Nanobody recognition of an Achromobacter DUF6988 family protein

The starting design is a 112-residue nanobody set against a largely helical site on a DUF6988 family protein from Achromobacter. All structures here are modeled, and every effect on binding is a prediction drawn from them, not a measurement.

Target sequence: MKTAEQWIVRSAEILHGIVAAKSPRTALPGAMFMLAVQYQHGISLLCRNGLYAGAFALLRPLTEAMFRGAWLRYAASDQELRGIADGKKFPDRGRIDRDLLKAKPRYAMLREYLDRIYDDVLHDFSHGGHQQMWSRIQDGIIGEAHQVGNVKNLIHASCTLGYICSVEIATSCSSPAHAQRLQDLFRSLFPKPEDLDRLAEKTVENP

Starting design: EVQLVESGGGLVQAGGSLRLSCVASGINSGLFLMAWYRQPPGNERDWVATISRGRTSYADSVKGRFTVSRDNAKNTLYLQMNSLEPEDTATYYCWDIIWEIWGQGTLVTVSS

Backbone model:
Amino acid sequence: MKTAEQWIVRSAEILHGIVAAKSPRTALPGAMFMLAVQYQHGISLLCRNGLYAGAFALLRPLTEAMFRGAWLRYAASDQELRGIADGKKFPDRGRIDRDLLKAKPRYAMLREYLDRIYDDVLHDFSHGGHQQMWSRIQDGIIGEAHQVGNVKNLIHASCTLGYICSVEIATSCSSPAHAQRLQDLFRSLFPKPEDLDRLAEKTVENP
Amino acid sequence: EVQLVESGGGLVQAGGSLRLSCVASGINSGLFLMAWYRQPPGNERDWVATISRGRTSYADSVKGRFTVSRDNAKNTLYLQMNSLEPEDTATYYCWDIIWEIWGQGTLVTVSS
């Protein structure tokens, strides 16, 4: 929670120093990545206020904005980018994913990772309605530890995506110094993977 | 200053086993989205395996023979390669997907 808040505040300061893009080629990817960053901020805010179902609901729009931004930056032709600027619709997910697999394979791997995270979180909230009710009745037995682990995973995943999108904004605006500052900040703030794995183990072993 | 260093490559006979290591330095990451790639001589890099939060995915050509694992306390990614075939001959690279950093590679040669 505190680490995510520090990321939000300090990364926003770094991004604020980046000069607004002046052409559709630079402005449109930046706008989509900034939208994704706003969803990441929304997830953290909702989680801090205990509104976890609302926070979860923002993960899909975050992912959509991020992949649309990446498609605009790495795969869209000048004609396609101009069409989007003029109000044409984005291609569907299948087309975006195929184009990105060719142009920037990183995003194919991110899609697989995000689909797994989404399925894990959706499964918990879909079945956790019953489990959450039992947890409230029998407080401290199982459901709260499960929910805490999933909330930390959601926050960590969203901050990671916010980081990726922030660096994309900086590099698409030709700001490598800002990109480096974002990388250094993210590296300094986020917990080691074993802390996340240990939390998942506690969720399974709860009371 | 972030670096990935692979080791454990070498010459092995067909049917043999090797374990590759990839040690990350300069990273204190809460991120564990890592991959192994390989580059056969004269060819492009091919995806081998991915690990994220204890879930793994494998290329069809290595399923059942290769196992990726991670020791987060040591910042080390492993690739256990069993039942090696001459077609597995390649330089093997680890890749941190989040940081977009490649290691230098370690050569695996499988003789018939």
């Amino acid at each position: 929670m505190k680490t995510a808040e520090q990321w939000i505040v300090r990364s926003a300061e770094i991004l604020h120093g980046i000069v607004a893009a002046k052409s559709p080629r630079t402005a449109l990817p930046g706008a989509m990545f900034m939208l994704a960053v706003q969803y990441q901020h929304g997830i953290s805010l909702l989680c801090r206020n205990g509104l976890y179902a609302g926070a979860f609901a923002l993960l899909r729009p975050l992912t959509e904005a991020m992949f649309r931004g990446a498609w605009l930056r790495y795969a869209a032709s000048d004609q396609e980018l101009r069409g989007i600027a003029d109000g044409k619709k984005f291609p569907d997910r299948g087309r975006i994913d195929r184009d990105l697999l060719k142009a920037k394979p990183r995003y194919a791997m991110l899609r697989e990772y995000l689909d797994r995270i989404y399925d894990d979180v959706l499964h918990d909230f879909s079945h956790g309605g019953h489990q959450q009710m039992w947890s409230r009745i029998q407080d401290g037995i199982i459901g709260e530890a499960h929910q805490v682990g999933n909330v930390k995973n959601l926050i960590h995943a969203s901050c990671t995506l916010g980081y990726i999108c922030s660096v994309e904004i900086a590099t698409s605006c030709s700001s490598p110094a800002h990109a480096q500052r974002l990388q250094d900040l993210f590296r300094s703030l986020f917990p080691k993977p074993e802390d996340l794995d240990r939390l998942a183990e506690k969720t399974v072993e709860n009371p | 200053e972030v670096q990935l260093v692979e080791s454990g490559g070498g010459l092995v006979q067909a049917g043999g086993s090797l374990r590759l290591s990839c040690v990350a330095s300069g990273i204190n990451s809460g991120l564990f989205l890592m991959a192994w790639y390989r580059q056969p001589p004269g060819n492009e890099r091919d995806w081998v395996a991915t690990i994220s939060r204890g879930r793994t995915s494998y290329a069809d050509s290595v399923k059942g023979r290769f196992t990726v694992s991670r020791d987060n306390a040591k910042n080390t990614l492993y690739l256990q390669m069993n039942s090696l075939e001459p077609e597995d001959t390649a330089t093997y690279y680890c890749w941190d997907i989040i940081w977009e950093i490649w290691g230098q590679g370690t050569l695996v040669t499988v003789s018939s």

Numbering runs sequentially along each chain, without an antibody scheme. Binder residues discussed here are numbered 100 or below, and target residues 104 or above.

The binder's CDR3 loop gathers around target R106: W95 packs against it, the backbones of I97 and I98 hydrogen-bond to it, and E100 forms salt bridges with both it and K104. Beside them, W99 lies against target Y163, Q183, F186 and R187. CDR2 reaches target E112, R116, D120 and N153, while CDR1 touches Y113, K192 and L196. Framework residues also take part, including W47 on target M109. Each candidate is built from and compared with the template, meaning the best design so far.

1. For the L33R/S52L/I97L variant, the predicted affinity declines. In the template, L33 rests on target Y113, S52 grazes Y113 and R116, and I97 packs against M109 and L110. The candidate has no reliable pose. A charge replacing a nonpolar contact could be responsible, but so could either new leucine.

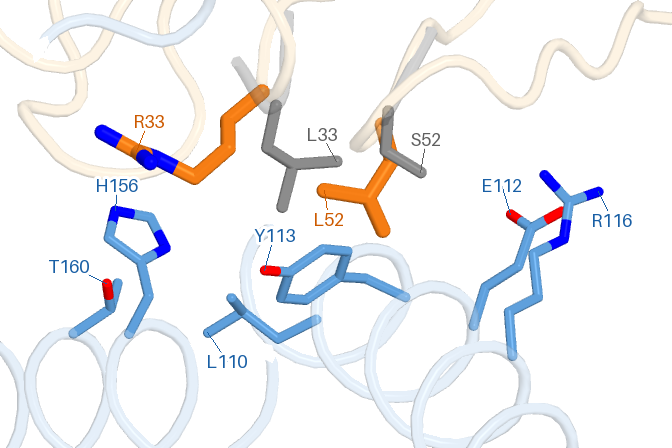
S52L and L33R, overlaid on the template's pose near target L110, Y113 and R116, with old side chains gray, new ones orange and target residues blue. Throughout, dashed lines are the polar contacts of just the one model drawn; the description keeps to bonds found in a majority of the models.

2. With W99F, the binder is predicted to bind the target far more avidly. The CDR3 phenylalanine keeps the tryptophan's partners, target Y163, Q183, F186 and R187, so the contacts alone do not explain the gain. The smaller, wholly nonpolar ring may fit this helical surface more comfortably. W99F enters the template.

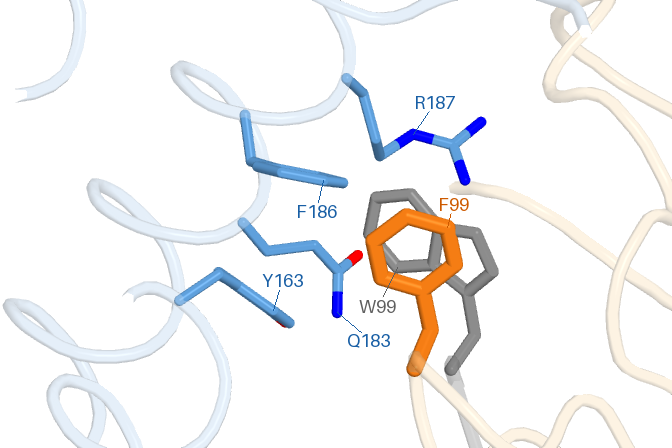
W99F among target Y163, Q183, F186 and R187.

3. Relative to the template, G30A/S57R/I97T probably binds far worse, and the model cannot place it with confidence. The template's G30 only brushes target P191, and S57 hydrogen-bonds to E112. Threonine keeps the branching of I97 but brings a hydroxyl to a nonpolar contact with M109, a plausible cost that is not tested separately.

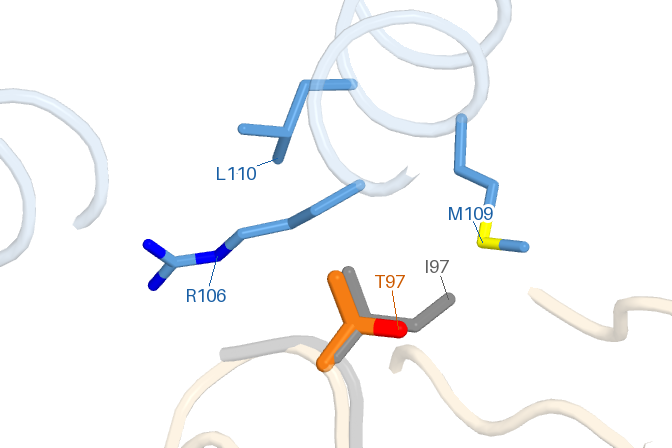
I97T, overlaid on the template's pose, with target R106, M109 and L110.

4. R53N/I98V/E100P is expected to render the binder far less potent at binding the target. No dependable pose emerges. The substitutions alter the hydrogen-bond partner of target N153, shorten the side chain lying on T160 and Y163, and remove the acid paired with K104 and R106. Proline may also distort CDR3, but the effects cannot be disentangled.

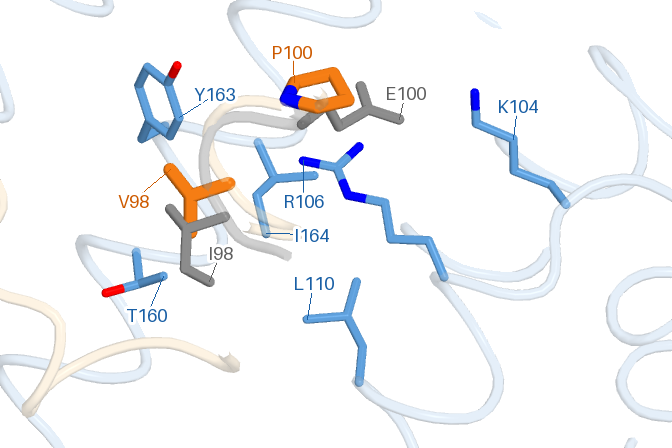
I98V and E100P, overlaid on the template's pose, with target K104, R106, T160 and Y163.

5. Against the template, I27L/S29L/R55Q likely loses on predicted binding. In CDR1, L27 only skims target R187, where isoleucine packed, and L29 finds no stable partner. In CDR2, glutamine removes a positive charge near target R116 but gives up most of the contact with it. A new hydrogen bond from the G26 backbone to R187 apparently does not compensate.

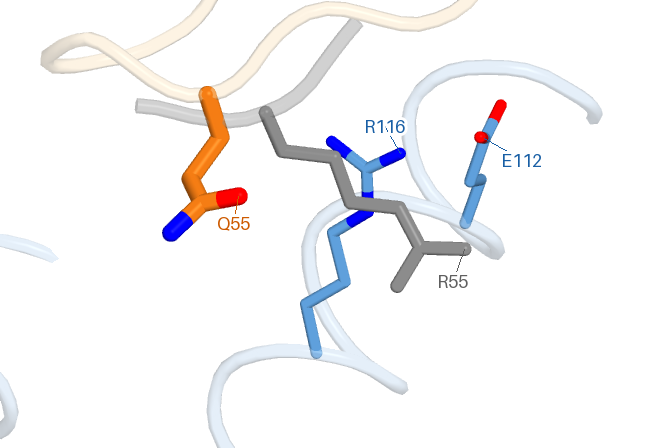
R55Q beside target E112 and R116.

6. G30A/S52A/E100D leaves predicted binding essentially unchanged. Positions 30 and 52 have little contact before or after. The shorter D100 still packs on target R106 but loses the salt bridges to it and K104, while T50 gains a contact with M109 as Y37 loses one. Those salt bridges seem dispensable in this combination, and the template stands.

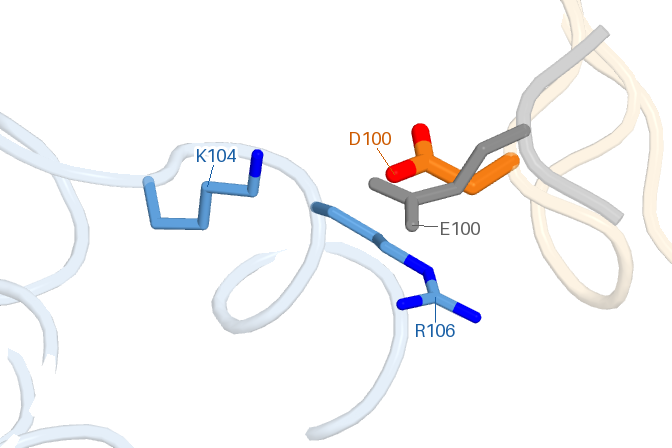
E100D with target K104 and R106.

7. For the S57R variant, the computed affinity holds about steady. This CDR2 position trades a hydrogen bond to target E112 for packing and a salt bridge with it. The cost of desolvating and ordering an arginine may cancel the benefit. S57R is not kept, and its neutrality, with that of the G30A combination, points suspicion at I97T in candidate 3.

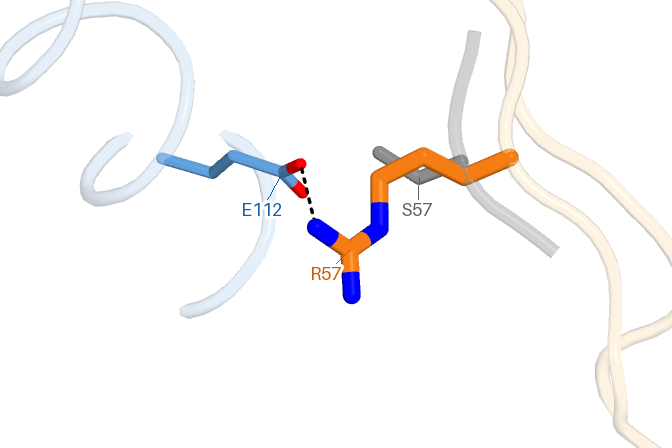
S57R with target E112.

8. With G30F, the binder is expected to bind much as before. Where glycine grazed target P191, the ring packs on P193, and binder N28 gains a contact with R187. This part of CDR1 evidently has room for a large side chain, though filling it brings no clear benefit here. The template keeps glycine.

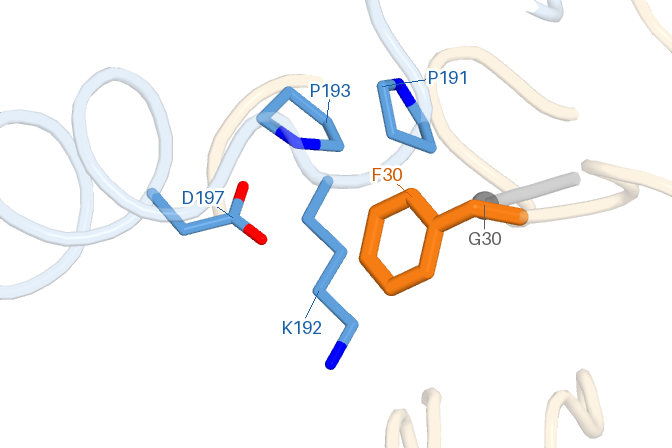
G30F near target P191, K192, P193 and D197.

9. Relative to the template, T50I/R53K/R55G is predicted to bind worse. I50 adds packing on target M109 and E112, and new hydrogen bonds link the N28 backbone to R187 and S57 to R116. However, K53 loses the hydrogen bond to N153, and G55 has no side chain to lay against R116. These CDR2 losses may outweigh the gains.

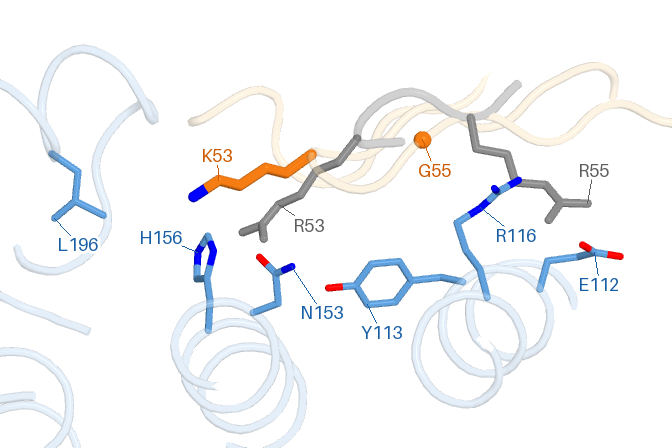
R53K and R55G with target E112, Y113, R116 and N153.

10. S29L may render the binder less potent than the template in predicted binding. Serine lightly touches target R187 and P191, whereas leucine holds no lasting contact, and the G26 backbone again bonds to R187. In this pose, the larger side chain seems to disturb CDR1 without finding a surface to cover. It may also account for the decline in candidate 5.

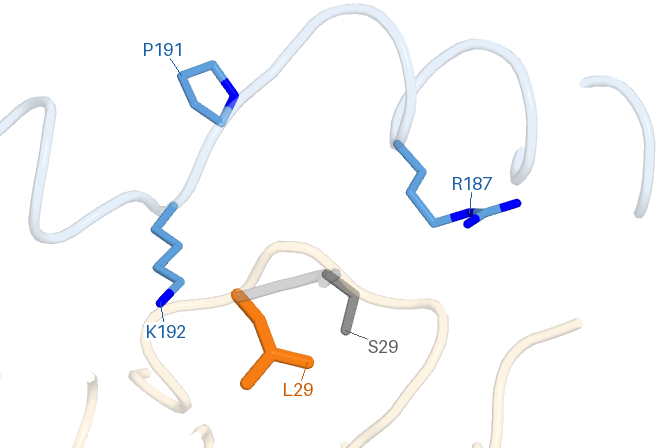
S29L near target R187, P191 and K192.

11. Against the template, G30D/I97F/I98L likely loses by a wide margin on predicted binding, with no trustworthy pose. Both isoleucines hydrogen-bond through their backbones to target R106. Replacing them with a ring and a differently branched chain could dislodge that segment, although the new acid at position 30 may contribute.

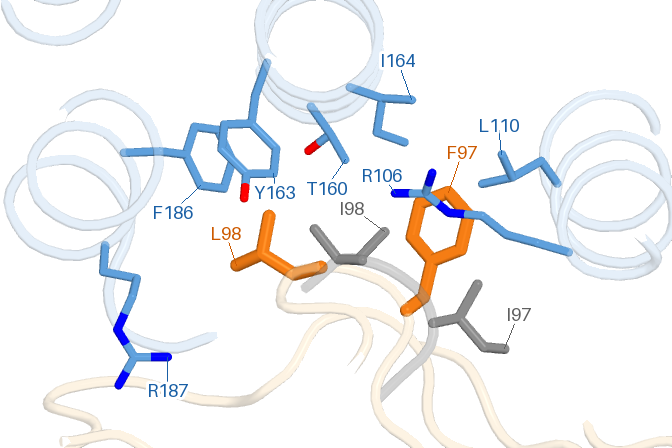
I98L and I97F, overlaid on the template's pose, with target R106, L110, T160 and Y163.

12. I97R greatly weakens predicted binding to the target. This single CDR3 substitution is enough to leave the model without a convincing pose. Isoleucine packs on target M109 and bonds through its backbone to R106, so a long, positive side chain here would probably face both a nonpolar surface and a like charge.

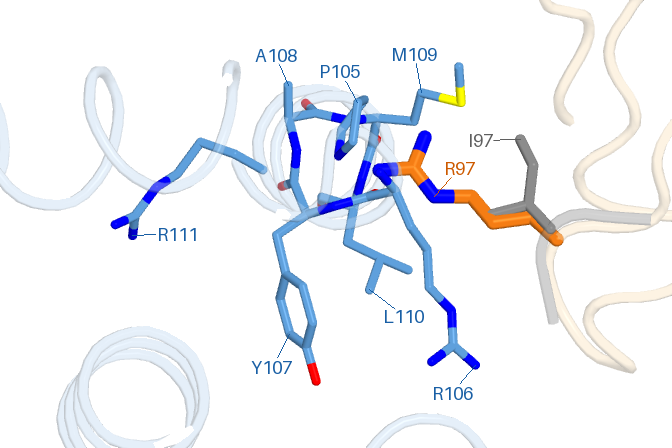
I97R, overlaid on the template's pose, with target R106, M109 and L110.

13. For the G30F/R55Y/I97V variant, the predicted affinity improves. Y55 removes the like-charge pairing with target R116, packs on E112, Y113 and R116, and hydrogen-bonds to the Y113 backbone. V97 keeps the bond to R106 and touches M109 and L110, while F30 lies on K192 and T50 settles against M109. Tyrosine is an attractive explanation, since it sheds the charge without surrendering contact as glutamine and glycine did, but it is not tested alone. All three substitutions enter the template.

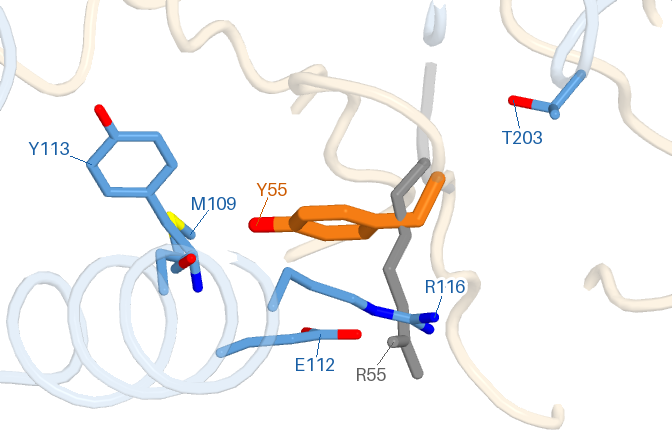
R55Y with target E112, Y113 and R116.

14. With F30W/F32N/T50S, the binder is expected to bind less avidly. The pose shifts, and W30 lies on target L196 instead of K192. N32 loses the ring's contact with P193, S50 scarcely reaches M109, and Y55 leaves E112. New packing of L31 on H156 and L33 on M109 does not appear to make up the difference.

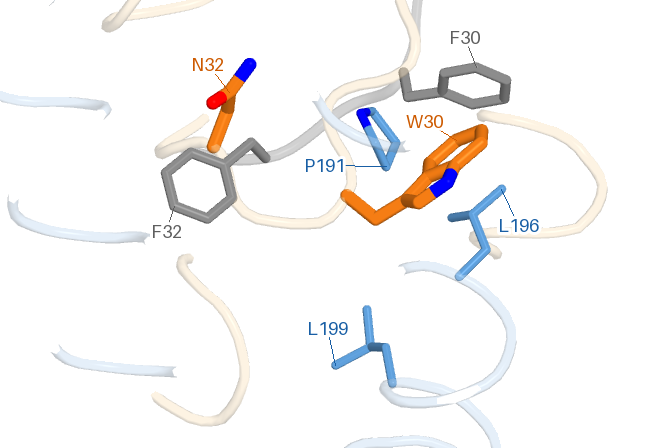
F30W and F32N near target P191, L196 and L199, with the old binder overlaid on the new pose.

15. Relative to the template, N28S/Y55R/F99Y probably binds worse in the model. S28 exchanges packing on target R187 for a hydrogen bond to the P191 backbone. R55 restores the like charge beside R116 and gives up tyrosine's contacts with E112 and Y113. Y99 keeps its other partners but no longer packs on R187. Any of these could contribute.

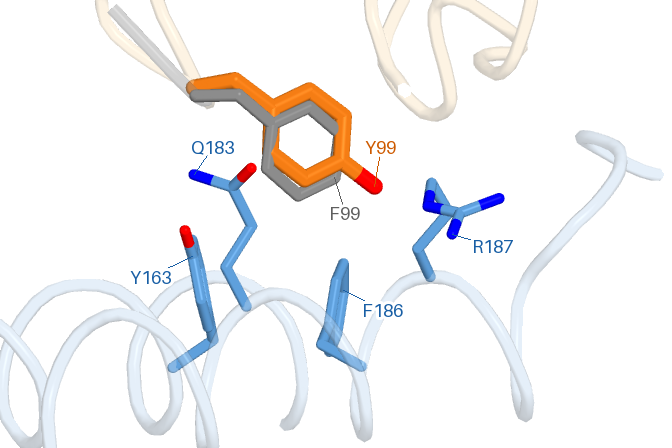
F99Y among target Y163, Q183, F186 and R187.

16. N28G/S29L/F32D is predicted to make the binder more potent at binding the target. The pose shifts: the G28 backbone hydrogen-bonds to target D195, L29 packs on R187, and F30 gains F190. Q3 and the I27 backbone also hydrogen-bond to R187. In exchange, D32 leaves P193 and only grazes Y113 and H156, V2 leaves R187, and E100 loses its salt bridge to K104. Glycine's flexibility may help CDR1 reseat itself, giving leucine the partner it lacked in candidate 10. The three are carried forward together.

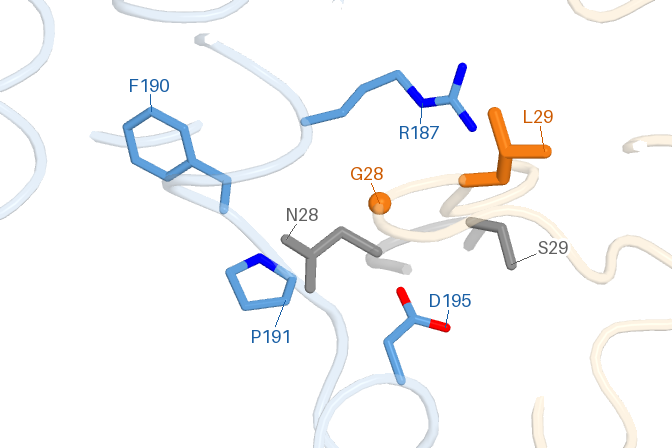
N28G and S29L with target R187, F190, P191 and D195, the old binder overlaid on the new pose.

17. Against the template, V97E likely loses heavily on predicted binding, and no credible pose remains. Valine packs on target M109 and bonds through its backbone to R106. An acid might seem suited to that arginine, yet it fares as poorly as I97R. The position apparently calls for compact nonpolar packing and accepts neither charge.

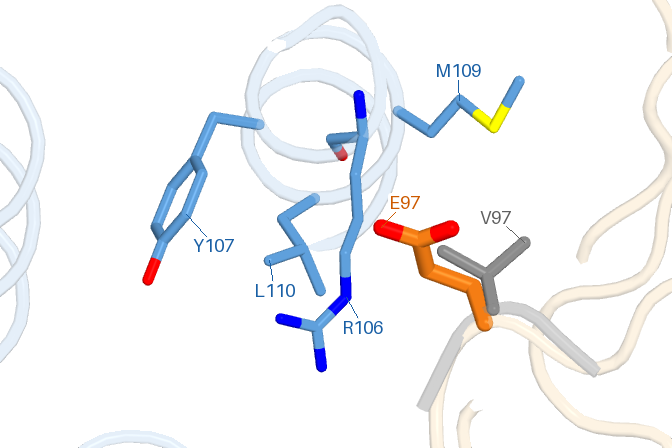
V97E, overlaid on the template's pose, with target R106, M109 and L110.

18. F30V/G54S/Y55I sharply weakens computed binding. V30 only brushes the target loop from F190 to K192 that phenylalanine covered, and I55 keeps R116 but loses E112. Position 54 remains marginal. V2 returns to R187 as Q3 and L29 lose their hold on it. Removing both rings plausibly loosens CDR1 and CDR2 together, though G54S may share responsibility.

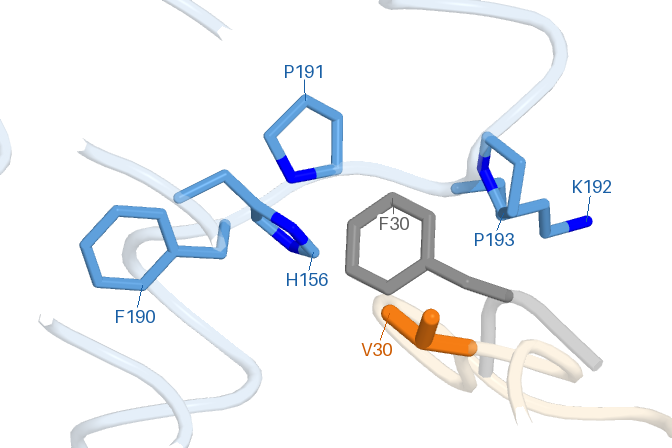
F30V near target H156, F190, P191, K192 and P193.

The best design overall is candidate 16, which carries N28G/S29L/G30F/F32D/R55Y/I97V/W99F. It has a confidently modeled interface and is predicted to bind far better than the starting design.

Final design: EVQLVESGGGLVQAGGSLRLSCVASGIGLFLDLMAWYRQPPGNERDWVATISRGYTSYADSVKGRFTVSRDNAKNTLYLQMNSLEPEDTATYYCWDVIFEIWGQGTLVTVSS

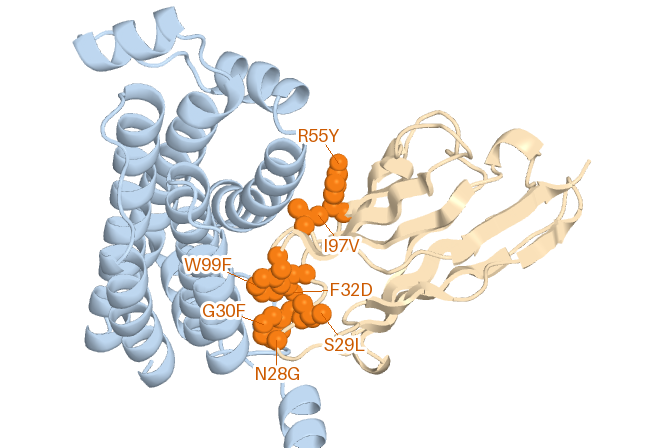
The final complex, with the target pale blue, the binder pale orange and side chains that differ from the start as orange spheres.

The predictions favor a binder anchored through CDR3, with the backbones of positions 97 and 98 hydrogen-bonded to target R106. Position 97 suits isoleucine or valine against M109, which binder L33, Y37, W47, T50 and W95 also surround. Isoleucine at 98 covers target T160 and I164, and no candidate replacing it keeps a reliable pose. Phenylalanine at 99, against Y163, Q183, F186 and R187, gives the one gain traceable to a single substitution.

Around this core, the favored combinations place tyrosine at 55 across target E112 and R116, phenylalanine at 30 on the loop from F190 to K192, and glycine at 28 with leucine at 29, facing D195 and R187. The models argue against either charge at 97, against leucine at 29 in the original pose and, less directly, against trimming the rings at 30 and 55. Salt bridges from positions 57 and 100 appear to matter less than well-fitted nonpolar side chains and backbone hydrogen bonds.